Biochemist: Which surface does this nanobody cover on its target, a glutaredoxin family protein from Pseudoalteromonas?

Structural biologist: A helix, with neighbouring strands and loops and the end of the chain. Every structure and effect here is computed by a model, and none is measured.

Biochemist: Numbering runs sequentially along each chain, with no antibody scheme. The target is: MSNLESSLRVELFYKEYCPFCKMVVKYINHQELNVELRETSLVSEYNEELVKEGGKKQVPCLKIIQAGNKTKWLYESMDIITYLKKHAAKLKLVE

The starting binder is: DVQLQASGGGSVQAGGSLRLSCVASQNLPRNAQMGWYRQVPGSQRERVALIVGSMPFYAGSVEGRFTISRDNAKNSIYLQMNNLKPEDSAVYYCRARAGRFYWGQGTQVTVSS

Predicted structure:
């Protein structure tokens, strides 16, 4: 198997009081997925990145970083959960 | 790097309460995942409660009876355990995720019927 599978990184942009964000975070925790969590209401740099690079102020949003530092921005909680389910094996936390 | 020290375990009658504490040796990111797991001999550790920032999450078996909380000024999390049942008896471990996983030493909770 290739090293390409091990190079996938994902970051969730979220707000603590957002119900859709809580749903995604709950899924991440339940499945023990390696997802970096970036709370946008307390760290202005995260919100700035979301707007400038992602194109929308909306949360939750998943930043997907692939080989060659290629990025994709995925909005909508259900689409995010679908993506995380599809790639769960690659994203499992390893102790 | 990060050391976690769990305390507050003990023996109690069914229906009783205990409060567990876990102190981290250094400041953790505000949204670092921290939580409590428990294990009976011969079984896998099971997740009991997690807290991410101020967002708590619970296993179904403890929801409504246990409350996780966080005090960032003290680098600590707590688990208030009410209405304890014999099946809650286990070694309870605290865990932090800060780049990698860190586990505390366990604290024994024993609930007698």
């Amino acid at each position: 198997m290739s090293n390409l599978e091990s190079s996938l990184r994902v970051e969730l942009f979220y707000k603590e009081y957002c119900p859709f964000c809580k749903m995604v975070v709950k899924y991440i925790n339940h499945q023990e997925l390696n997802v970096e969590l970036r709370e946008t209401s307390l760290v202005s740099e995260y919100n700035e990145e979301l707007v400038k690079e992602g194109g929308k102020k909306q949360v939750p949003c998943l930043k997907i970083i692939q080989a060659g530092n290629k990025t994709k921005w995925l909005y909508e909680s259900m689409d995010i959960i679908t993506y995380l389910k599809k790639h769960a094996a690659k994203l499992k936390l390893v102790e | 790097d990060v050391q976690l020290q769990a305390s507050g375990g003990g023996s109690v009658q069914a229906g009783g309460s205990l409060r567990l504490s876990c102190v981290a040796s250094q400041n953790l990111p505000r949204n670092a995942q921290m939580g409590w797991y428990r294990q009976v001999p011969g079984s896998q550790r099971e997740r009991v409660a997690l807290i991410v920032g101020s967002m708590p999450f619970y296993a179904g078996s403890v929801e409504g009876r246990f409350t996780i909380s966080r005090d960032n000024a003290k680098n600590s999390i707590y688990l208030q355990m009410n209405n304890l049942k014999p099946e809650d008896s286990a070694v309870y471990y605290c865990r932090a995720r800060a780049g990698r996983f860190y586990w505390g030493q366990g604290t024994q909770v024993t609930v007698s019927s």

Would R30N, R95K and F101L together make the binder better?

Structural biologist: Probably not; the prediction is worse. In CDR1, position 30 loses touch with target L42. In CDR3, lysine fails to keep arginine's salt bridge to target E32, perhaps through shorter reach. L101 retains phenylalanine's contacts with target L93 and E95. The start remains our working design.

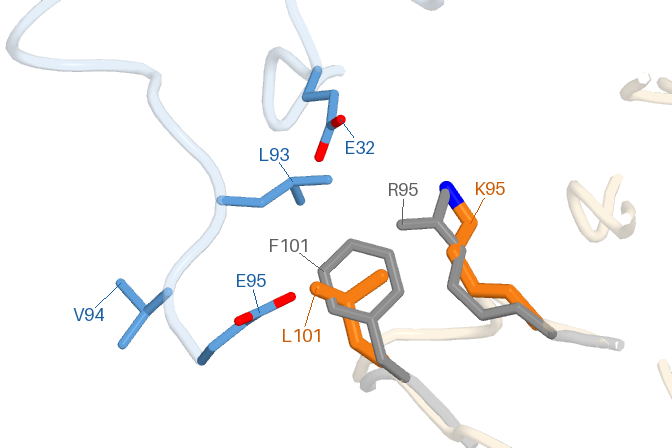
F101L and R95K near target E32 and L93 to E95, with old side chains gray, new ones orange and target residues blue. In every panel, a dashed line is a polar contact in that particular model; the description keeps to bonds found in a majority of the models.

Biochemist: Is the effect of N31E, S54N and F57Y on affinity positive, negative or null?

Structural biologist: Negative, as modelled. E31 trades a hydrogen bond to the backbone of target L37 for one to that of E39. In CDR2, N54 keeps only the backbone bond of serine's two to target E16. Y57 still rests on target V25 and K26, so the altered hydrogen bonds may matter more.

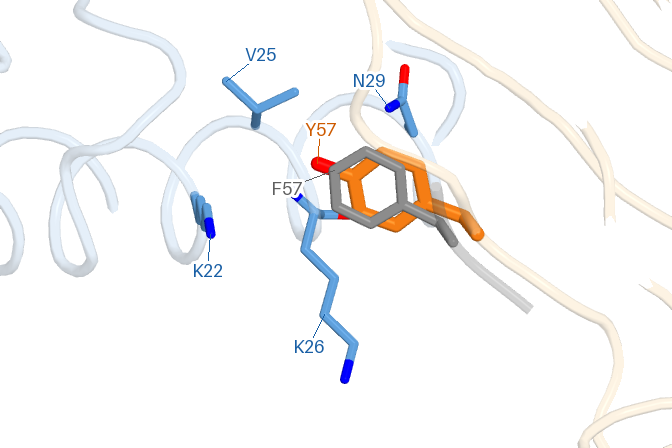
F57Y beside target K22, V25, K26 and N29.

Biochemist: If built, would the mutant with R30H, A32T and F101L beat the working design?

Structural biologist: Most likely, yes, so all three are carried forward. The contacts don't explain the predicted gain: H30 only grazes target E16 and L42, position 32 has no lasting contact before or after, and L101 keeps target E95 but loses L93.

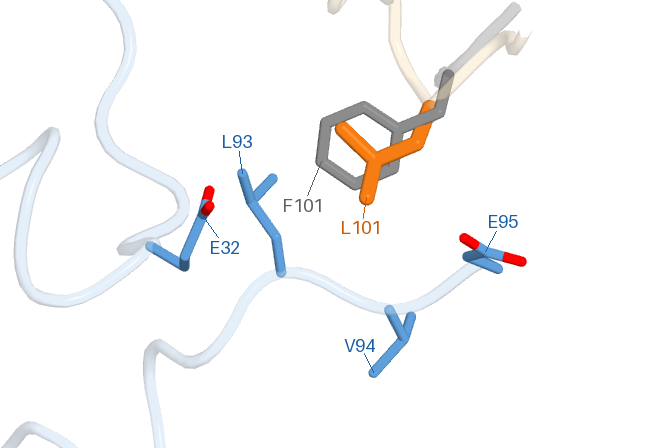
F101L near target E32, L93, V94 and E95.

Biochemist: Would F57G, R95Y and L101Y improve on that?

Structural biologist: Probably not; it looks far worse, and the model cannot place it reliably. Glycine removes the ring lying across target K22, V25 and K26, while Y95 lacks the charge to pair with target E32. Either could outweigh the change at 101, beside target E95.

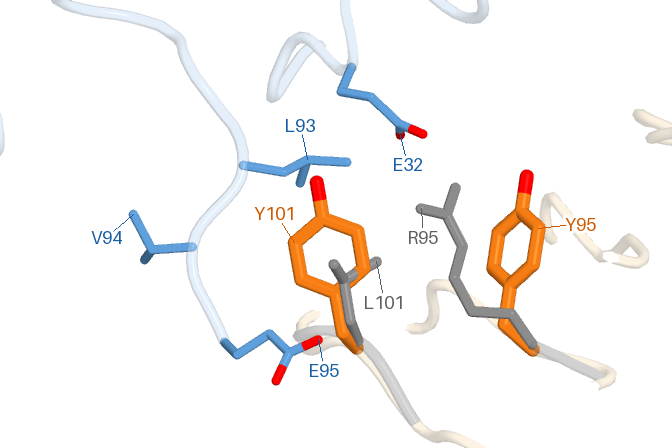
L101Y and R95Y near target E32 and L93 to E95, overlaid on the earlier pose.

Biochemist: What do G53H and F57I do to affinity?

Structural biologist: The predicted effect is strongly negative, with no dependable placement. G53 only brushes target E16, but histidine may crowd that turn of CDR2. Branched isoleucine may also cover the target helix less well than a flat ring.

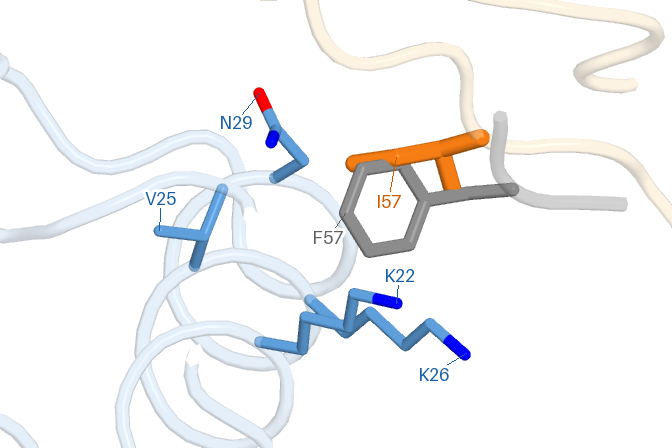
F57I beside target K22, V25, K26 and N29.

Biochemist: Would a mutant with L50V, F57L and L101H outdo the working design?

Structural biologist: It is predicted to fall far short. V50 still meets target N29, and H101 touches target L93 and E95, but L57 loses target V25, suggesting that grease alone is insufficient there. Hydrogen bonds from binder Y37 to target E32 and binder R97 to target N34 also disappear.

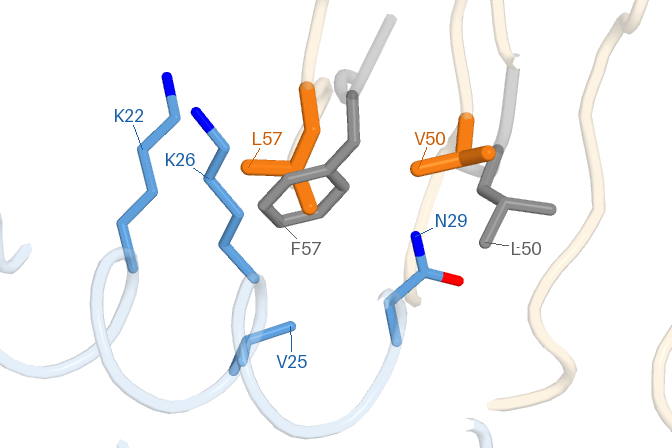
F57L and L50V by target K22, V25, K26 and N29.

Biochemist: Would F57Y with L101D make a better binder?

Structural biologist: Probably not; it looks far worse, and its position is uncertain. Y57 kept its helix contacts in an earlier mutant, so I suspect D101, which puts a negative charge where leucine lies against acidic target E95.

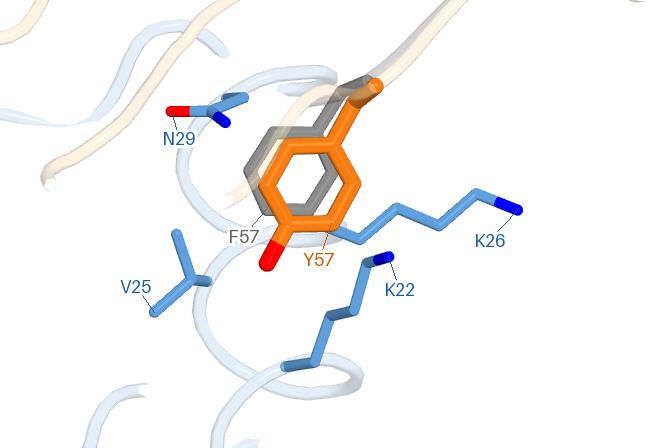
F57Y near target K22, V25, K26 and N29, overlaid on the earlier pose.

Biochemist: Are S54N and F57G positive, negative or null for affinity?

Structural biologist: Strongly negative in the prediction, with no trustworthy arrangement. Serine's hydroxyl bond to target E16 and phenylalanine's cover of the helix are removed together. N54 allowed a defined complex before, which points toward the missing ring.

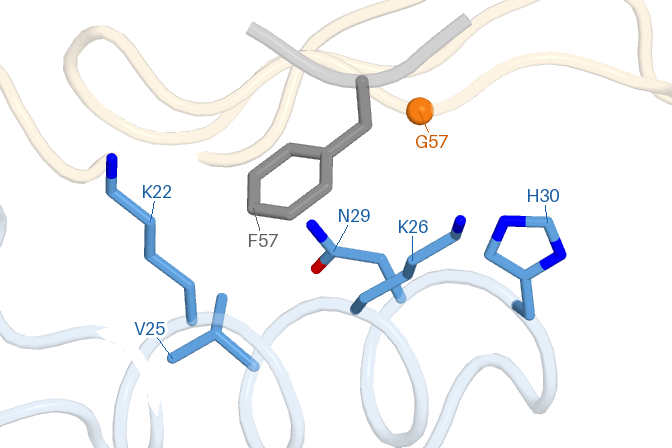
F57G near target K22, V25, K26, N29 and H30.

Biochemist: Would a mutant with L50Y and P56T beat the working design?

Structural biologist: Most likely, yes, by the model, and both replacements stay. Leucine touches only target N29; the longer tyrosine also reaches target H30 and hydrogen-bonds to it. P56 just skims target K22, whereas T56 forms a backbone hydrogen bond with it. Either could help. Framework R47 exchanges its bond to target H30's backbone for one to N29, while binder Y37 and R97 lose theirs to target E32 and N34.

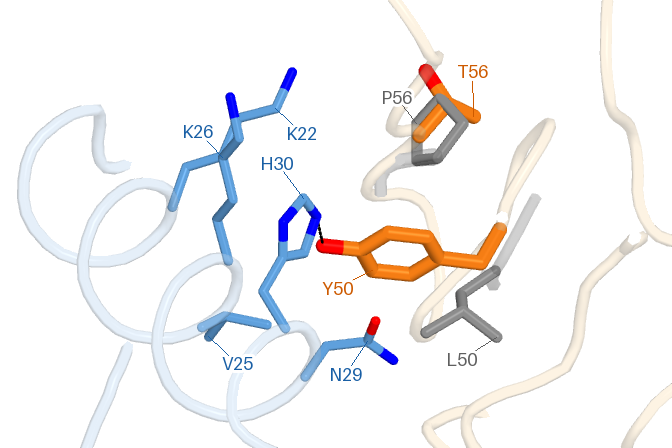
L50Y and P56T along target K22, V25, K26, N29 and H30.

Biochemist: Would L28I and L101F make it better?

Structural biologist: Probably not; it is modelled as worse. Position 28 stays off the target. F101 adds target E32 to leucine's contacts with L93 and E95, yet binder Q33 and R47 lose their hydrogen bonds to target N29. Perhaps the larger ring nudges the binder out of register.

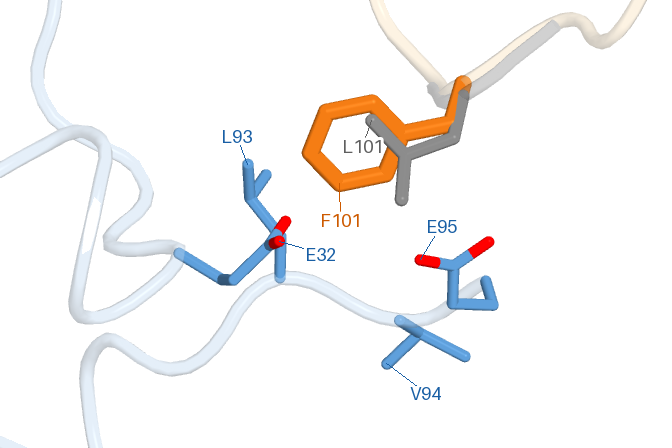
L101F near target E32, L93, V94 and E95.

Biochemist: Which way do H30M and R97I move affinity?

Structural biologist: The predicted effect is positive, and both enter the working design. M30 gives up histidine's hydrogen bond to target E16. I97 loses arginine's bond to the backbone of target L33 but stays against L93, a natural hydrophobic partner. Binder R100 and L101 gain hydrogen bonds to the backbones of target E95 and V94, respectively. That closer fit to the tail may outweigh the losses, which include binder R47's salt bridge to target E32.

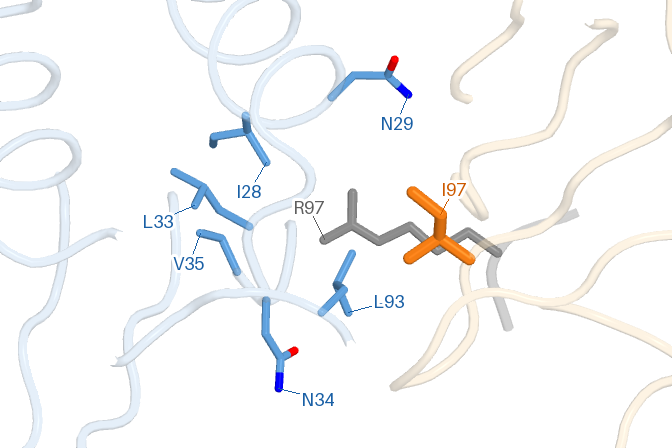
R97I near target I28, N29, L33, N34, V35 and L93.

Biochemist: On this background, would F57Y with L101D beat the working design?

Structural biologist: It is expected to fall far short, again without a reliable placement. Besides the added hydroxyl at 57, it replaces a leucine now nestled against target L93, V94 and E95. Aspartate would plausibly suit neither the hydrophobic pair nor the glutamate.

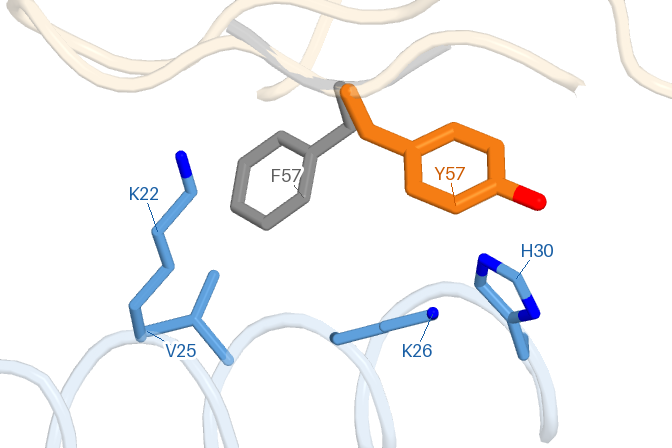
F57Y near target K22, V25, K26 and H30, overlaid on the earlier pose.

Biochemist: Would N31K and Y50M improve the binder?

Structural biologist: Probably not; the prediction is worse. K31 makes a salt bridge to target E36 but abandons asparagine's hydrogen bonds to target Y14 and the L37 backbone. M50 keeps target N29 and loses H30, and binder V52 leaves target V25. One new charge pair apparently cannot cover those losses.

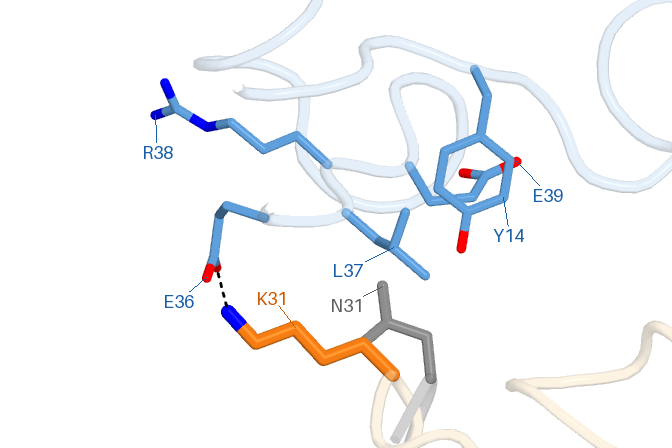
N31K beside target Y14 and E36 to E39.

Biochemist: Is the effect of Y50N and L101S positive, negative or null?

Structural biologist: Strongly negative, as computed. N50 hydrogen-bonds to target N29 but no longer reaches H30. S101 loses the backbone bond to target V94 and scarcely meets the tail, while binder T56 and F57 let go of target K22. Both new side chains seem too small.

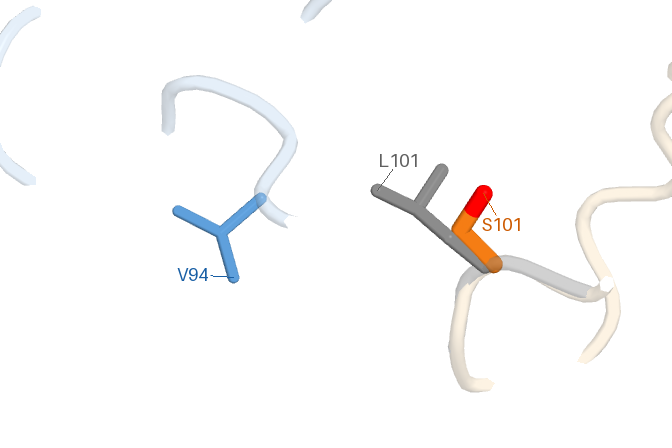
L101S near target V94, with the old binder overlaid on the new pose.

Biochemist: If built, would the mutant with Q33Y, Y50Q and F57Q win out?

Structural biologist: It is predicted to fall far short, and its placement is unresolved. Q33 normally hydrogen-bonds to target N29 and touches L37, where tyrosine may be too bulky. The two new glutamines also strip both aromatic rings from the target helix, so blame cannot be assigned.

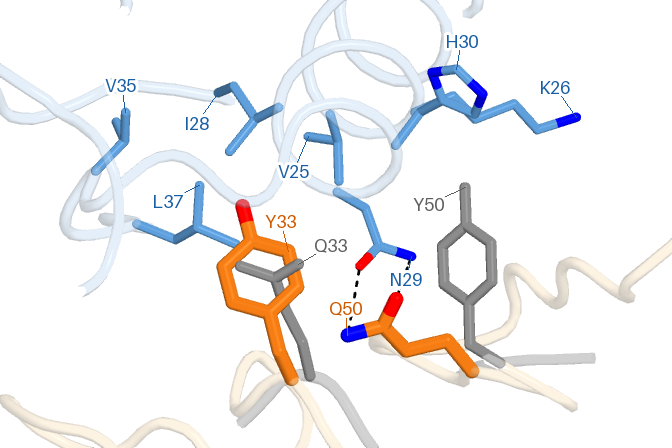
Q33Y and Y50Q near target V25, N29, H30 and L37.

Biochemist: Would R100N and L101T make the binder better?

Structural biologist: Probably not; it looks worse in the model. N100 loses arginine's contact with target V94 and its bond to the E95 backbone. T101 only skirts the tail and loses the backbone bond to V94. Shorter, polar side chains appear to hold this segment poorly.

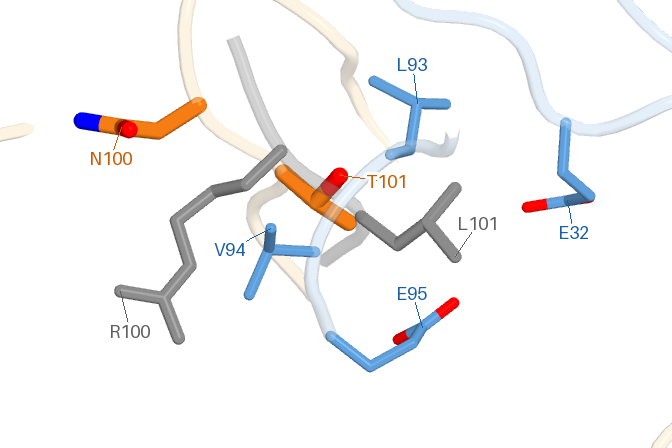
L101T and R100N near target E32 and L93 to E95.

Biochemist: What is the effect of N31I and M55Y on affinity?

Structural biologist: Strongly negative, the model predicts. I31 touches target L37 but cannot make asparagine's side-chain hydrogen bonds. Y55 keeps methionine's contacts with target Y14, E16, K22 and V25, adds C21, and bonds to the backbones of K15 and C18. The contacts hardly explain so large a drop; the lost bonds at 31 or strain around the rigid ring might.

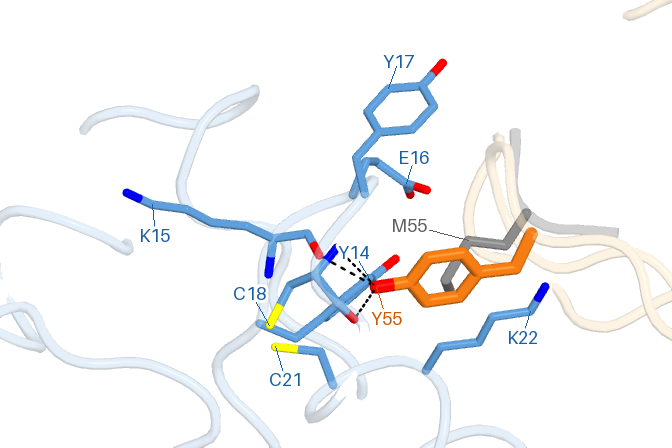
M55Y among target Y14 to C18, C21 and K22.

Biochemist: Would a mutant with V52P, R95P and L101D beat the working design?

Structural biologist: It should fall far short; the prediction finds no convincing complex. The replacements affect contacts with target V25, E32 and the tail all at once, and prolines could distort the binder's own backbone.

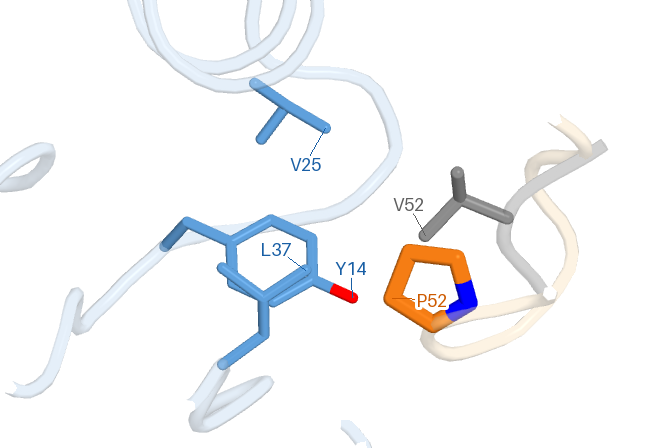
V52P near target Y14, V25 and L37.

Biochemist: Would S54R, R100Y and L101I make the binder better?

Structural biologist: Probably not; predicted binding looks about unchanged, so they are not kept. R54 retains the backbone bond to target E16 and leans against it in place of serine's hydroxyl bond. Y100 keeps target V94 but loses the bond to E95. I101 preserves the backbone bond to V94 and touches target E32, L93 and E95, suggesting that a similar aliphatic group can serve.

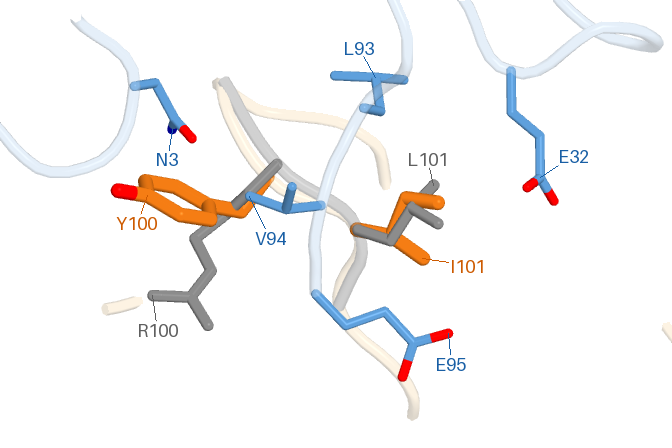
L101I and R100Y near target N3, E32 and L93 to E95.

Biochemist: Which design comes out best overall?

Structural biologist: The one with R30M, A32T, L50Y, P56T, R97I and F101L relative to the start. It is predicted to bind far better, with a confidently modelled interface. Its sequence is: DVQLQASGGGSVQAGGSLRLSCVASQNLPMNTQMGWYRQVPGSQRERVAYIVGSMTFYAGSVEGRFTISRDNAKNSIYLQMNNLKPEDSAVYYCRAIAGRLYWGQGTQVTVSS

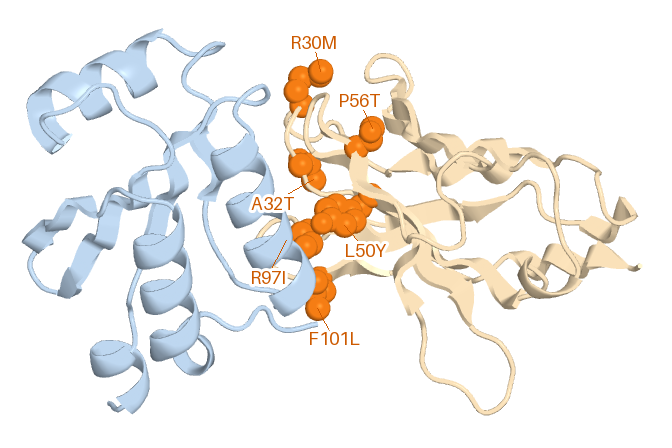
The final complex, with the target pale blue, the binder pale orange and side chains that differ from the start as orange spheres.

Biochemist: So what does this target want from a binder?

Structural biologist: The replacements came in groups, so single-position preferences are inferences. Along the target helix, the predictions favor phenylalanine at binder 57 over K22, V25 and K26, and tyrosine at 50 reaching N29 and H30. Binder V52 and flexible M55 add hydrophobic cover, and T56 a backbone bond.

Around these, they favor polar partners: binder N31 for target Y14 and L37, binder Q33 and R47 for target N29, and binder R95 for target E32. Binder S54 pairs with target E16, though arginine seems tolerable there.

At the target's tail, they favor aliphatic side chains, isoleucine at binder 97 and leucine or isoleucine at 101, with a backbone bond to target V94 and a long or large neighbour at 100. They argue against small, polar or acidic residues at 101, any loss of the ring at 57, shorter side chains at 50, and sacrificing the hydrogen bonds at 31 or the salt bridge at 95.